Reading an antibody interface on a RelE/ParE family toxin

The target is a RelE/ParE family toxin from a type II toxin-antitoxin system of the DPANN archaea, and the sequence may be just one domain of it.

Target sequence: MKKPVAVIYVGEAKEAHLRLQKIAEEEKSKGITNSDNQRILNSLKQKEEILKSDPQYGDHIPRKYLNRKIIKKYGTDSIWRLEITGFWRALYTLTGDVVEIQALILDIMNHDDYSKLFGYRKK

The binder is an antibody Fv, made of heavy and light variable domains.

Starting design: VH: EVQLVQSGGGLVKPGGSLRLSCAASGITLSDEEMSWVRQAPGKGLEWVSVIKSSGSTYYADSVKGRFTISRDNSKNTLYLQMNSLRAEDTAVYYCARAVLDPLLTRILDYWGQGTLVTVSS VL: DIQMTQSPSSLSASVGDRVTITCRASQSIVNELNWYQQKPGKAPKLLIYAADNLESGVPSRFSGSGSETEFTLTISSLHPDDFATYYCQQDALPYSFTFGQGTKVEIK

Modelled complex:
């Protein structure tokens, strides 16, 4: 019997997730269905269930690609990448205790912000 | 030096089974993400399956339910068990390591030499 | 699935020629496209990653460009060693990445 896995949105990811939920609710009240925001939110829900079954589903980012700014921003050097619908990415880390594993969602970003974060090293 | 040495191919009748092997040196397979990619004669490349360092596995729709990727960490060897083989499965099969490059694009940086599988009556 | 369509399917060129190969994606993949070279009887070799980044050890005559749905591999001055088949590959969707059908470059 495996430890349960909790998926928890923290910091910037918590704010982004709340913002997506609010926008999706507003879109539904206006009769808008199947928007990009709704697709992103639905994909996050699907990926949460996958992480509960397999917390190492994402890509473990090699430590050498995490500069000091990234490590300071998220407070960890063990960061995983989770691909969401097409062009969105979430970053998460794994922690836990004797009773559960925690997948802490650190950030949710579009491809442009993701690329800026990990750098365009042209040399 | 990383080397991926493949074996286990051959001729098999439709409906048959075959297991391909990919013995690794210079890397520890339990730490790696490994893929199988196939190439039908005169055709392009087609991704088949992946096993992550965690042991989680994923498959292309064309082989799902028929093929099983696995590894034996004590032998540092990757396997592809192919069941219910069809003529369309005839190809050269490559094992390859998948890694993230500096821009975090998934690439296949080391490849085995390829193993021919022929499915024919 | 994201389909990758390469053009042309084959071409013949002389040593010294500029060669251009294109790859079109059925939907936007931003810049998550790689180029591989495969010589007869050999496994593929990575040339370009993330649309326009040259892999270490690859000659500077190779370059990549493009974004979204349209990508180009260019060989500025063809060498005899460049006789091969070239494949684009998208990795934008997890566990659903696909290759183009290939472009065979033959030297006259």
């Amino acid at each position: 019997m495996k430890k349960p896995v909790a998926v928890i949105y923290v910091g910037e990811a918590k704010e982004a997730h709340l913002r997506l939920q609010k926008i999706a609710e507003e879109e539904k009240s206006k009769g808008i269905t199947n928007s990009d925001n709704q697709r992103i939110l639905n994909s996050l829900k699907q990926k949460e269930e996958i992480l509960k079954s397999d917390p190492q589903y994402g890509d473990h980012i090699p430590r050498k690609y995490l500069n000091r700014k990234i490590i300071k921003k998220y407070g960890t050097d063990s960061i995983w990448r989770l691909e969401i619908t097409g062009f969105w990415r979430a970053l998460y880390t794994l922690t836990g205790d004797v009773v559960e594993i925690q997948a802490l969602i650190l950030d949710i970003m579009n491809h442009d912000d993701y690329s800026k974060l990990f750098g365009y090293r042209k040399k | 030096e990383v080397q991926l040495v493949q074996s286990g191919g051959g001729l098999v009748k439709p409906g048959g089974s075959l297991r391909l092997s990919c013995a690794a040196s210079g890397i520890t397979l339990s730490d790696e993400e490994m893929s199988w990619v196939r190439q039908a004669p005169g055709k392009g490349l087609e991704w088949v399956s992946v096993i992550k360092s965690s042991g989680s596995t994923y498959y292309a729709d064309s082989v799902k339910g028929r093929f099983t990727i696995s590894r034996d960490n004590s032998k540092n060897t990757l396997y592809l068990q192919m069941n219910s083989l069809r003529a369309e499965d005839t190809a050269v099969y490559y094992c390859a390591r998948a890694v993230l490059d500096p821009l975090l694009t998934r690439i296949l940086d080391y490849w085995g030499q390829g193993t021919l599988v022929t499915v024919s009556s | 699935d994201i389909q990758m369509t390469q053009s042309p399917s084959s071409l013949s060129a002389s040593v010294g020629d500029r060669v251009t190969i294109t790859c079109r994606a059925s939907q936007s993949i931003v810049n998550e496209l790689n180029w591989y070279q495969q010589k007869p009887g050999k496994a593929p070799k990575l040339l370009i990653y993330a649309a326009d980044n040259l892999e270490s050890g690859v000659p500077s005559r190779f370059s990549g460009s493009g974004s979204e749905t349209e990508f180009t591999l260019t060989i500025s001055s063809l060498h005899p060693d460049d006789f091969a088949t070239y494949y684009c590959q998208q990795d934008a969707l997890p566990y659903s990445f696909t290759f183009g059908q290939g472009t065979k470059v033959e030297i006259k």

The site includes a loop stretch from D54 to P62, the strand residues R81, E83 and R89, and the helical residues Y65, H111, Y114 and F118. Other loops supply F87, Y120 and K122.

Binder residues carry H: or L: for the heavy or light chain, and target residues have no prefix. Numbering runs sequentially along each chain and follows no antibody scheme. Each trial makes swaps in the working design, the best so far, and is compared with it. All structures and binding effects here are computed, and none is measured.

Problem: What happens with H:L104F + L:E32Y, which places aromatic rings in CDR-H3 and CDR-L1?

Solution: The variant is predicted to bind worse. In the starting design, H:L104 nestles against I61, Y65, Y114 and F118, and its backbone hydrogen-bonds to R81. L:E32 lies near the similarly charged E83, but forms a salt bridge with R89 and a hydrogen bond with H111. The variant has no reliable modelled pose. Extra bulk or the loss of the charge pair could be responsible, and this trial cannot separate them. The starting design stays.

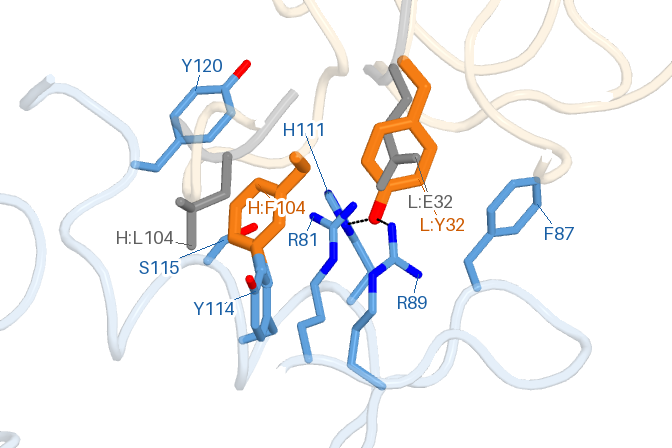
H:L104F + L:E32Y near R81, R89, H111 and Y114, with old side chains in gray, new ones in orange and target residues in blue. In every panel, a dashed line is a polar contact in that particular model; the text goes by what most predictions agree on, which may be fewer bonds.

Problem: How does the design respond to H:A98K, a long, positive side chain in CDR-H3?

Solution: It is predicted to bind better. The alanine makes no lasting contact with the target, whereas the lysine forms a salt bridge with D59. In CDR-H2, H:K52 gains packing and a hydrogen bond to the backbone at Q56, and H:Y58 gains a hydrogen bond to D54. The acidic H:E33 also lies near D59, so added positive charge plausibly eases that repulsion. H:A98K joins the working design.

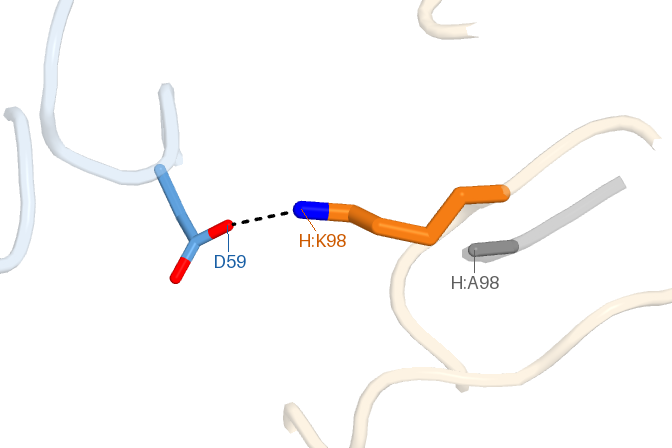
H:A98K shown with the target's D59.

Problem: What does a lysine do in CDR-H2, through H:S56K?

Solution: Here the prediction is for worse binding. The serine hydrogen-bonds to D54, while the lysine only rests against it, forming no salt bridge. H:K52 also loses its packing on Q56. The short hydroxyl side chain seems better placed for this aspartate, a reminder that opposite charges need suitable geometry to pair. The serine is kept.

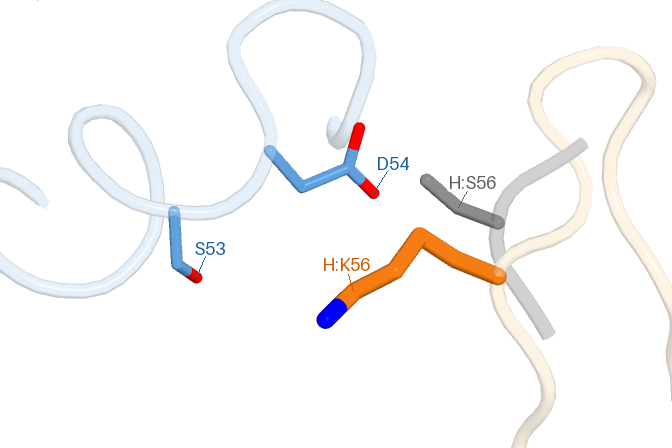
H:S56K beside the target's S53 and D54.

Problem: Consider H:S54G + H:L103F, which removes a side chain in CDR-H2 and enlarges one in CDR-H3. How does it fare?

Solution: Together, the swaps are predicted to bind better. H:S54 packs against Q56, and the glycine replacing it makes a backbone hydrogen bond to that residue. At H:103, both leucine and phenylalanine lie against Y120. Glycine may let its loop settle closer, and a phenyl ring may suit the tyrosine's surface, but neither swap can be credited alone. Both enter the working design.

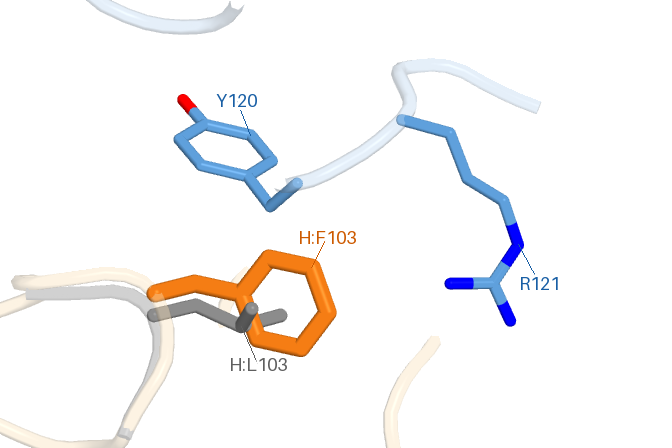
H:L103F with the target's Y120 and R121.

Problem: What follows from reversing a charge in CDR-H3 with H:R106E?

Solution: This variant is predicted to bind far worse. In the working design, H:R106 lies along D59 and forms salt bridges with D59 and E83, despite the positive R81 nearby. With glutamate, the complex cannot be modelled with confidence. Losing those bridges and facing acidic residues with another acid is a likely cause. The arginine remains.

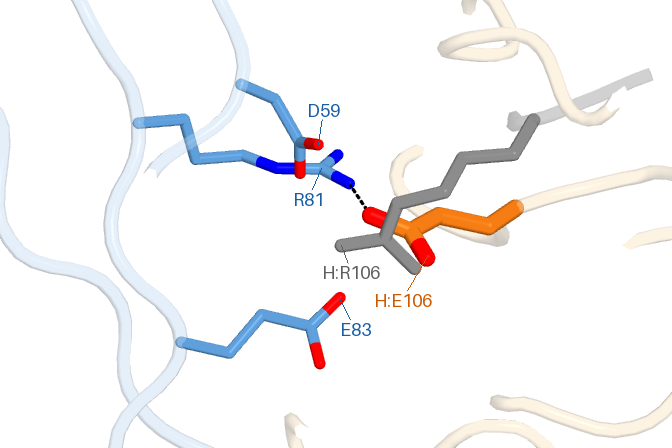
H:R106E among the target's D59, R81 and E83.

Problem: How about H:L104V + L:P94R, a shorter side chain in CDR-H3 and a longer, charged one in CDR-L3?

Solution: Far worse binding is predicted. H:L104 at this stage packs against I61, Y65 and F118, and L:P94 against Y57 and E83. No dependable pose emerges for the variant. Valine may fit the hydrophobic patch poorly, or replacing the rigid proline may disturb its loop, but the blame cannot be assigned. Neither swap is carried forward.

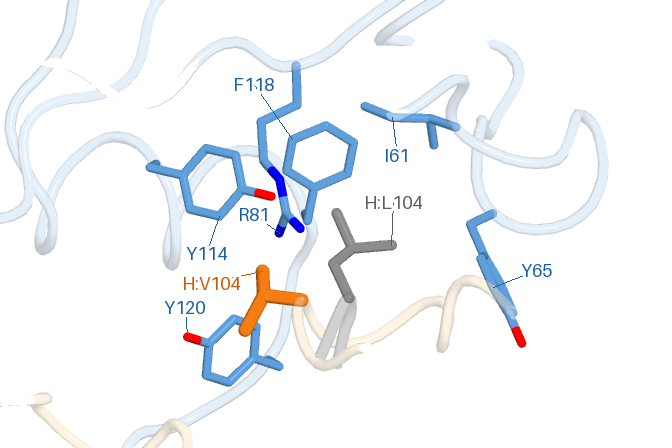
H:L104V, with the variant laid onto the earlier design's pose, near I61, Y65, R81, Y114, F118 and Y120.

Problem: What is the effect of H:D101S, which turns an acid in CDR-H3 into a small neutral residue?

Solution: The serine version is predicted to bind better. Both side chains only graze Y65, so the contacts do not explain the gain. Removing a negative charge may help the loop's shape or its electrostatics, though that is conjecture. The working design takes on H:D101S.

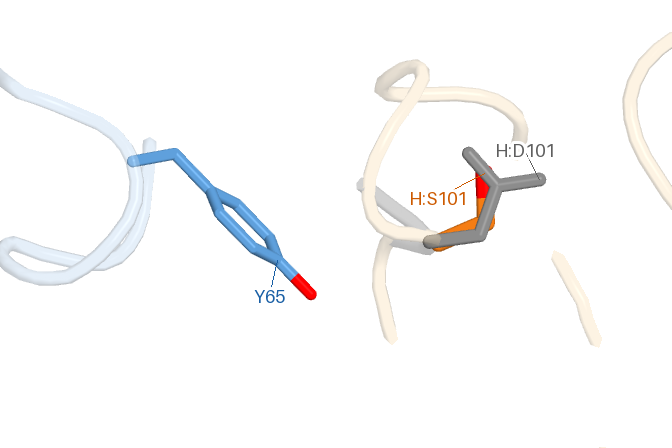
H:D101S next to the target's Y65.

Problem: Next door, H:L100Y replaces an aliphatic side chain with a hydroxyl-bearing ring. What results?

Solution: The design is predicted to bind far worse. The leucine packs against D59 and P62, with a backbone hydrogen bond to Y65. Tyrosine keeps all of this and adds a hydrogen bond to D59, so the contacts alone do not account for the drop. The ring might crowd the loop or interfere with charge pairing at D59. H:L100 stays.

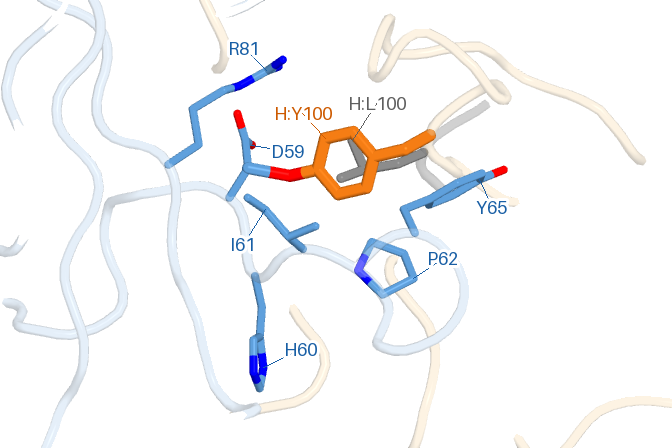
H:L100Y with the target's D59 to P62, Y65 and R81.

Problem: Where does H:G54A + H:R106Y lead, adding a methyl group in CDR-H2 and a neutral ring in CDR-H3?

Solution: The pair is predicted to bind far worse. Beforehand, the H:G54 backbone bonds to Q56 and H:R106 bridges D59 and E83. Afterwards, the binder's placement is too uncertain to read. Tyrosine cannot form salt bridges, so the result fits the idea from H:R106E that positive charge matters here, although the alanine may contribute too. Both swaps are dropped.

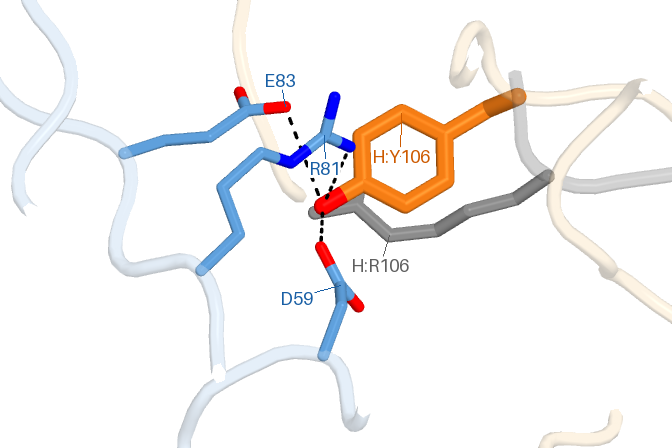
H:R106Y with the target's D59, R81 and E83.

Problem: What does H:L104W do on its own, bringing the largest side chain to the hydrophobic patch?

Solution: It leaves the design predicted to bind far worse. Tryptophan retains the leucine's contacts with I61, Y65, F118 and R81, reaches Y114 and Y120 as well, and adds a backbone hydrogen bond with Y120. Touching more of the target need not mean fitting it, and the bulky ring may strain the surrounding interface. The working design is unchanged.

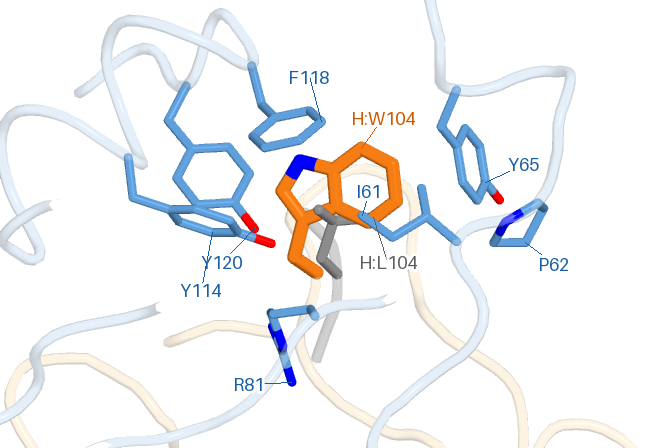
H:L104W amid I61, Y65, R81, Y114, F118 and Y120.

Problem: How does an aromatic ring fare elsewhere in CDR-H3, with H:S101Y?

Solution: Predicted binding is about the same. Like serine, tyrosine only brushes Y65, and H:L104 picks up packing against R81 without evident benefit. Since small and large neutral residues perform alike, size seems to matter little at this peripheral position. Serine is retained.

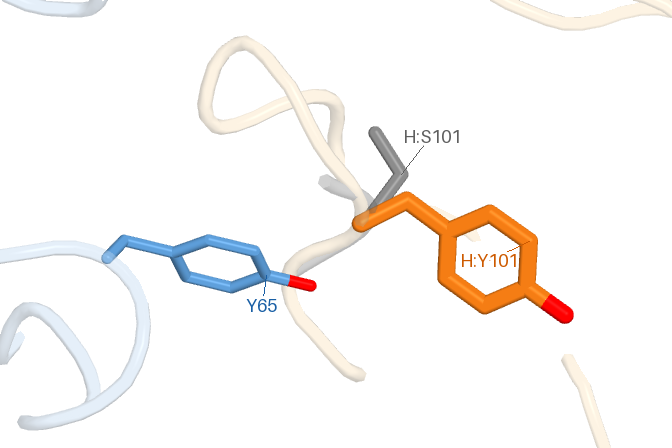
H:S101Y alongside the target's Y65.

Problem: What comes of combining two swaps seen earlier, H:S56K + H:L104F?

Solution: The combination is predicted to bind far worse. Lysine again trades the hydrogen bond to D54 for simple packing. Phenylalanine keeps the leucine's contacts and extends to Y114 and Y120, while L:S28 loses its packing on F87. The drop exceeds that of H:S56K alone, hinting that the ring adds a cost, though the working design has changed since then. Neither swap is kept.

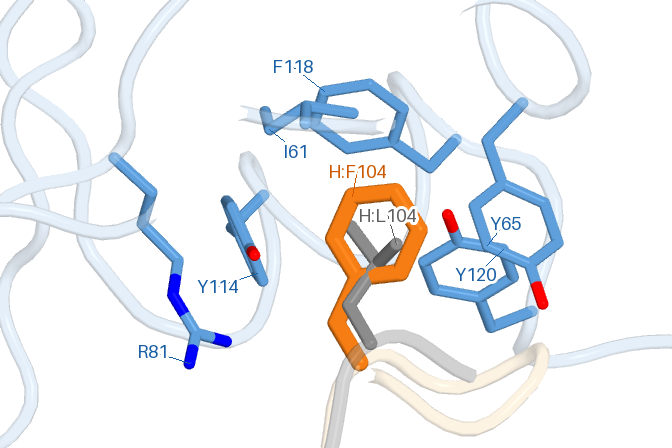
H:L104F with I61, Y65, R81, Y114, F118 and Y120.

Problem: H:L104I keeps the size of the side chain and moves its branch point. What is the outcome?

Solution: The isomer is predicted to bind far worse. Its backbone still bonds to R81, but the side chain leaves I61, Y65 and F118 for Y114 and Y120, and L:S28 again comes away from F87. Shape therefore appears to matter as well as size. Leucine's branch, farther from the backbone, may fit this patch in a way the other residues tried cannot. H:L104 holds its place.

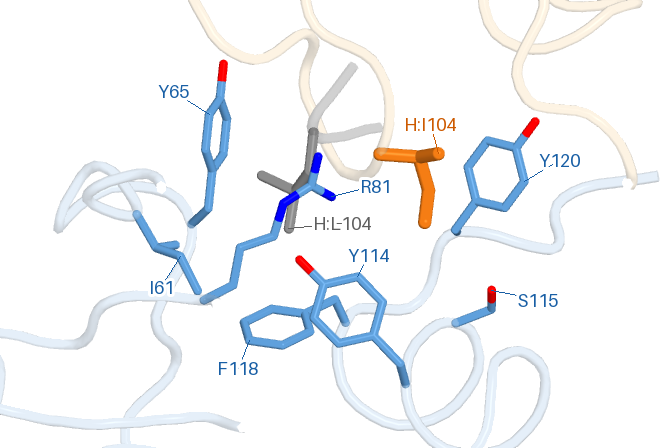
H:L104I near I61, Y65, R81, Y114, F118 and Y120.

Problem: What happens when H:K52R exchanges one positive residue for another in CDR-H2?

Solution: With arginine, the design is predicted to bind worse. Lysine hydrogen-bonds to the backbone of Q56 and G58 and packs against Q56. Arginine bonds to the backbone of Y57 and G58 and gives up the Q56 contacts. Lysine's compact tip probably matches this loop better than a broad, flat guanidinium group. The lysine stays.

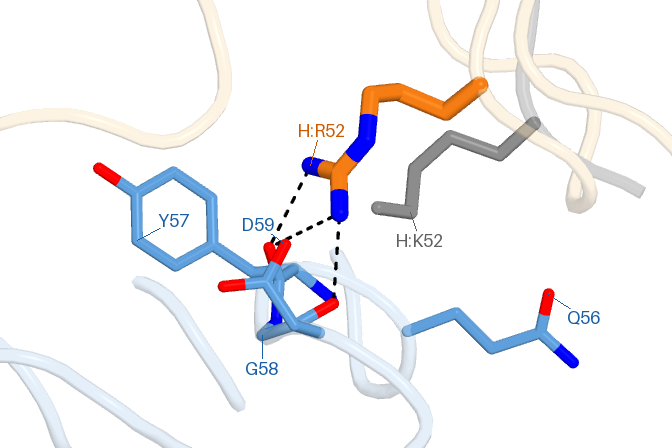
H:K52R against the target's Q56, Y57, G58 and D59.

The best design overall carries H:S54G + H:A98K + H:D101S + H:L103F. It is predicted to bind far better than the starting design, with moderate confidence in the modelled interface.

Final design: VH: EVQLVQSGGGLVKPGGSLRLSCAASGITLSDEEMSWVRQAPGKGLEWVSVIKSGGSTYYADSVKGRFTISRDNSKNTLYLQMNSLRAEDTAVYYCARKVLSPFLTRILDYWGQGTLVTVSS VL: DIQMTQSPSSLSASVGDRVTITCRASQSIVNELNWYQQKPGKAPKLLIYAADNLESGVPSRFSGSGSETEFTLTISSLHPDDFATYYCQQDALPYSFTFGQGTKVEIK

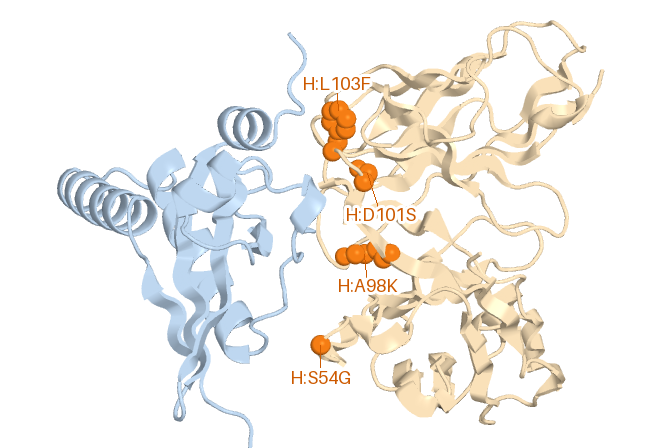
The whole final complex, with the target in pale blue, the binder in pale orange and side chains that differ from the start as orange spheres.

For this target, the predictions favor a closely fitted CDR-H3. They prefer leucine at H:104 against I61, Y65 and F118, leucine at H:100 against D59 and P62, and a neutral residue at H:101. Around the acidic D59 and E83 they favor positive charge, with arginine at H:106 and lysine at H:98, although the lysine's salt bridge is not evident in the final model.

Along the D54 to G58 loop, they favor well-placed hydrogen bonds from lysine at H:52 and serine at H:56. Glycine at H:54 and phenylalanine at H:103, facing Q56 and Y120, are supported only as a pair. The light chain contributes salt bridges from L:E32 to R89 and L:D52 to K122, plus packing on F87, H111 and Y57, but none of its positions is tested alone.

The predictions argue against enlarging or reshaping H:104, a tyrosine at H:100, an acid at H:101 or H:106, lysine at H:56 and arginine at H:52. Across this site, they reward fit more than added contact.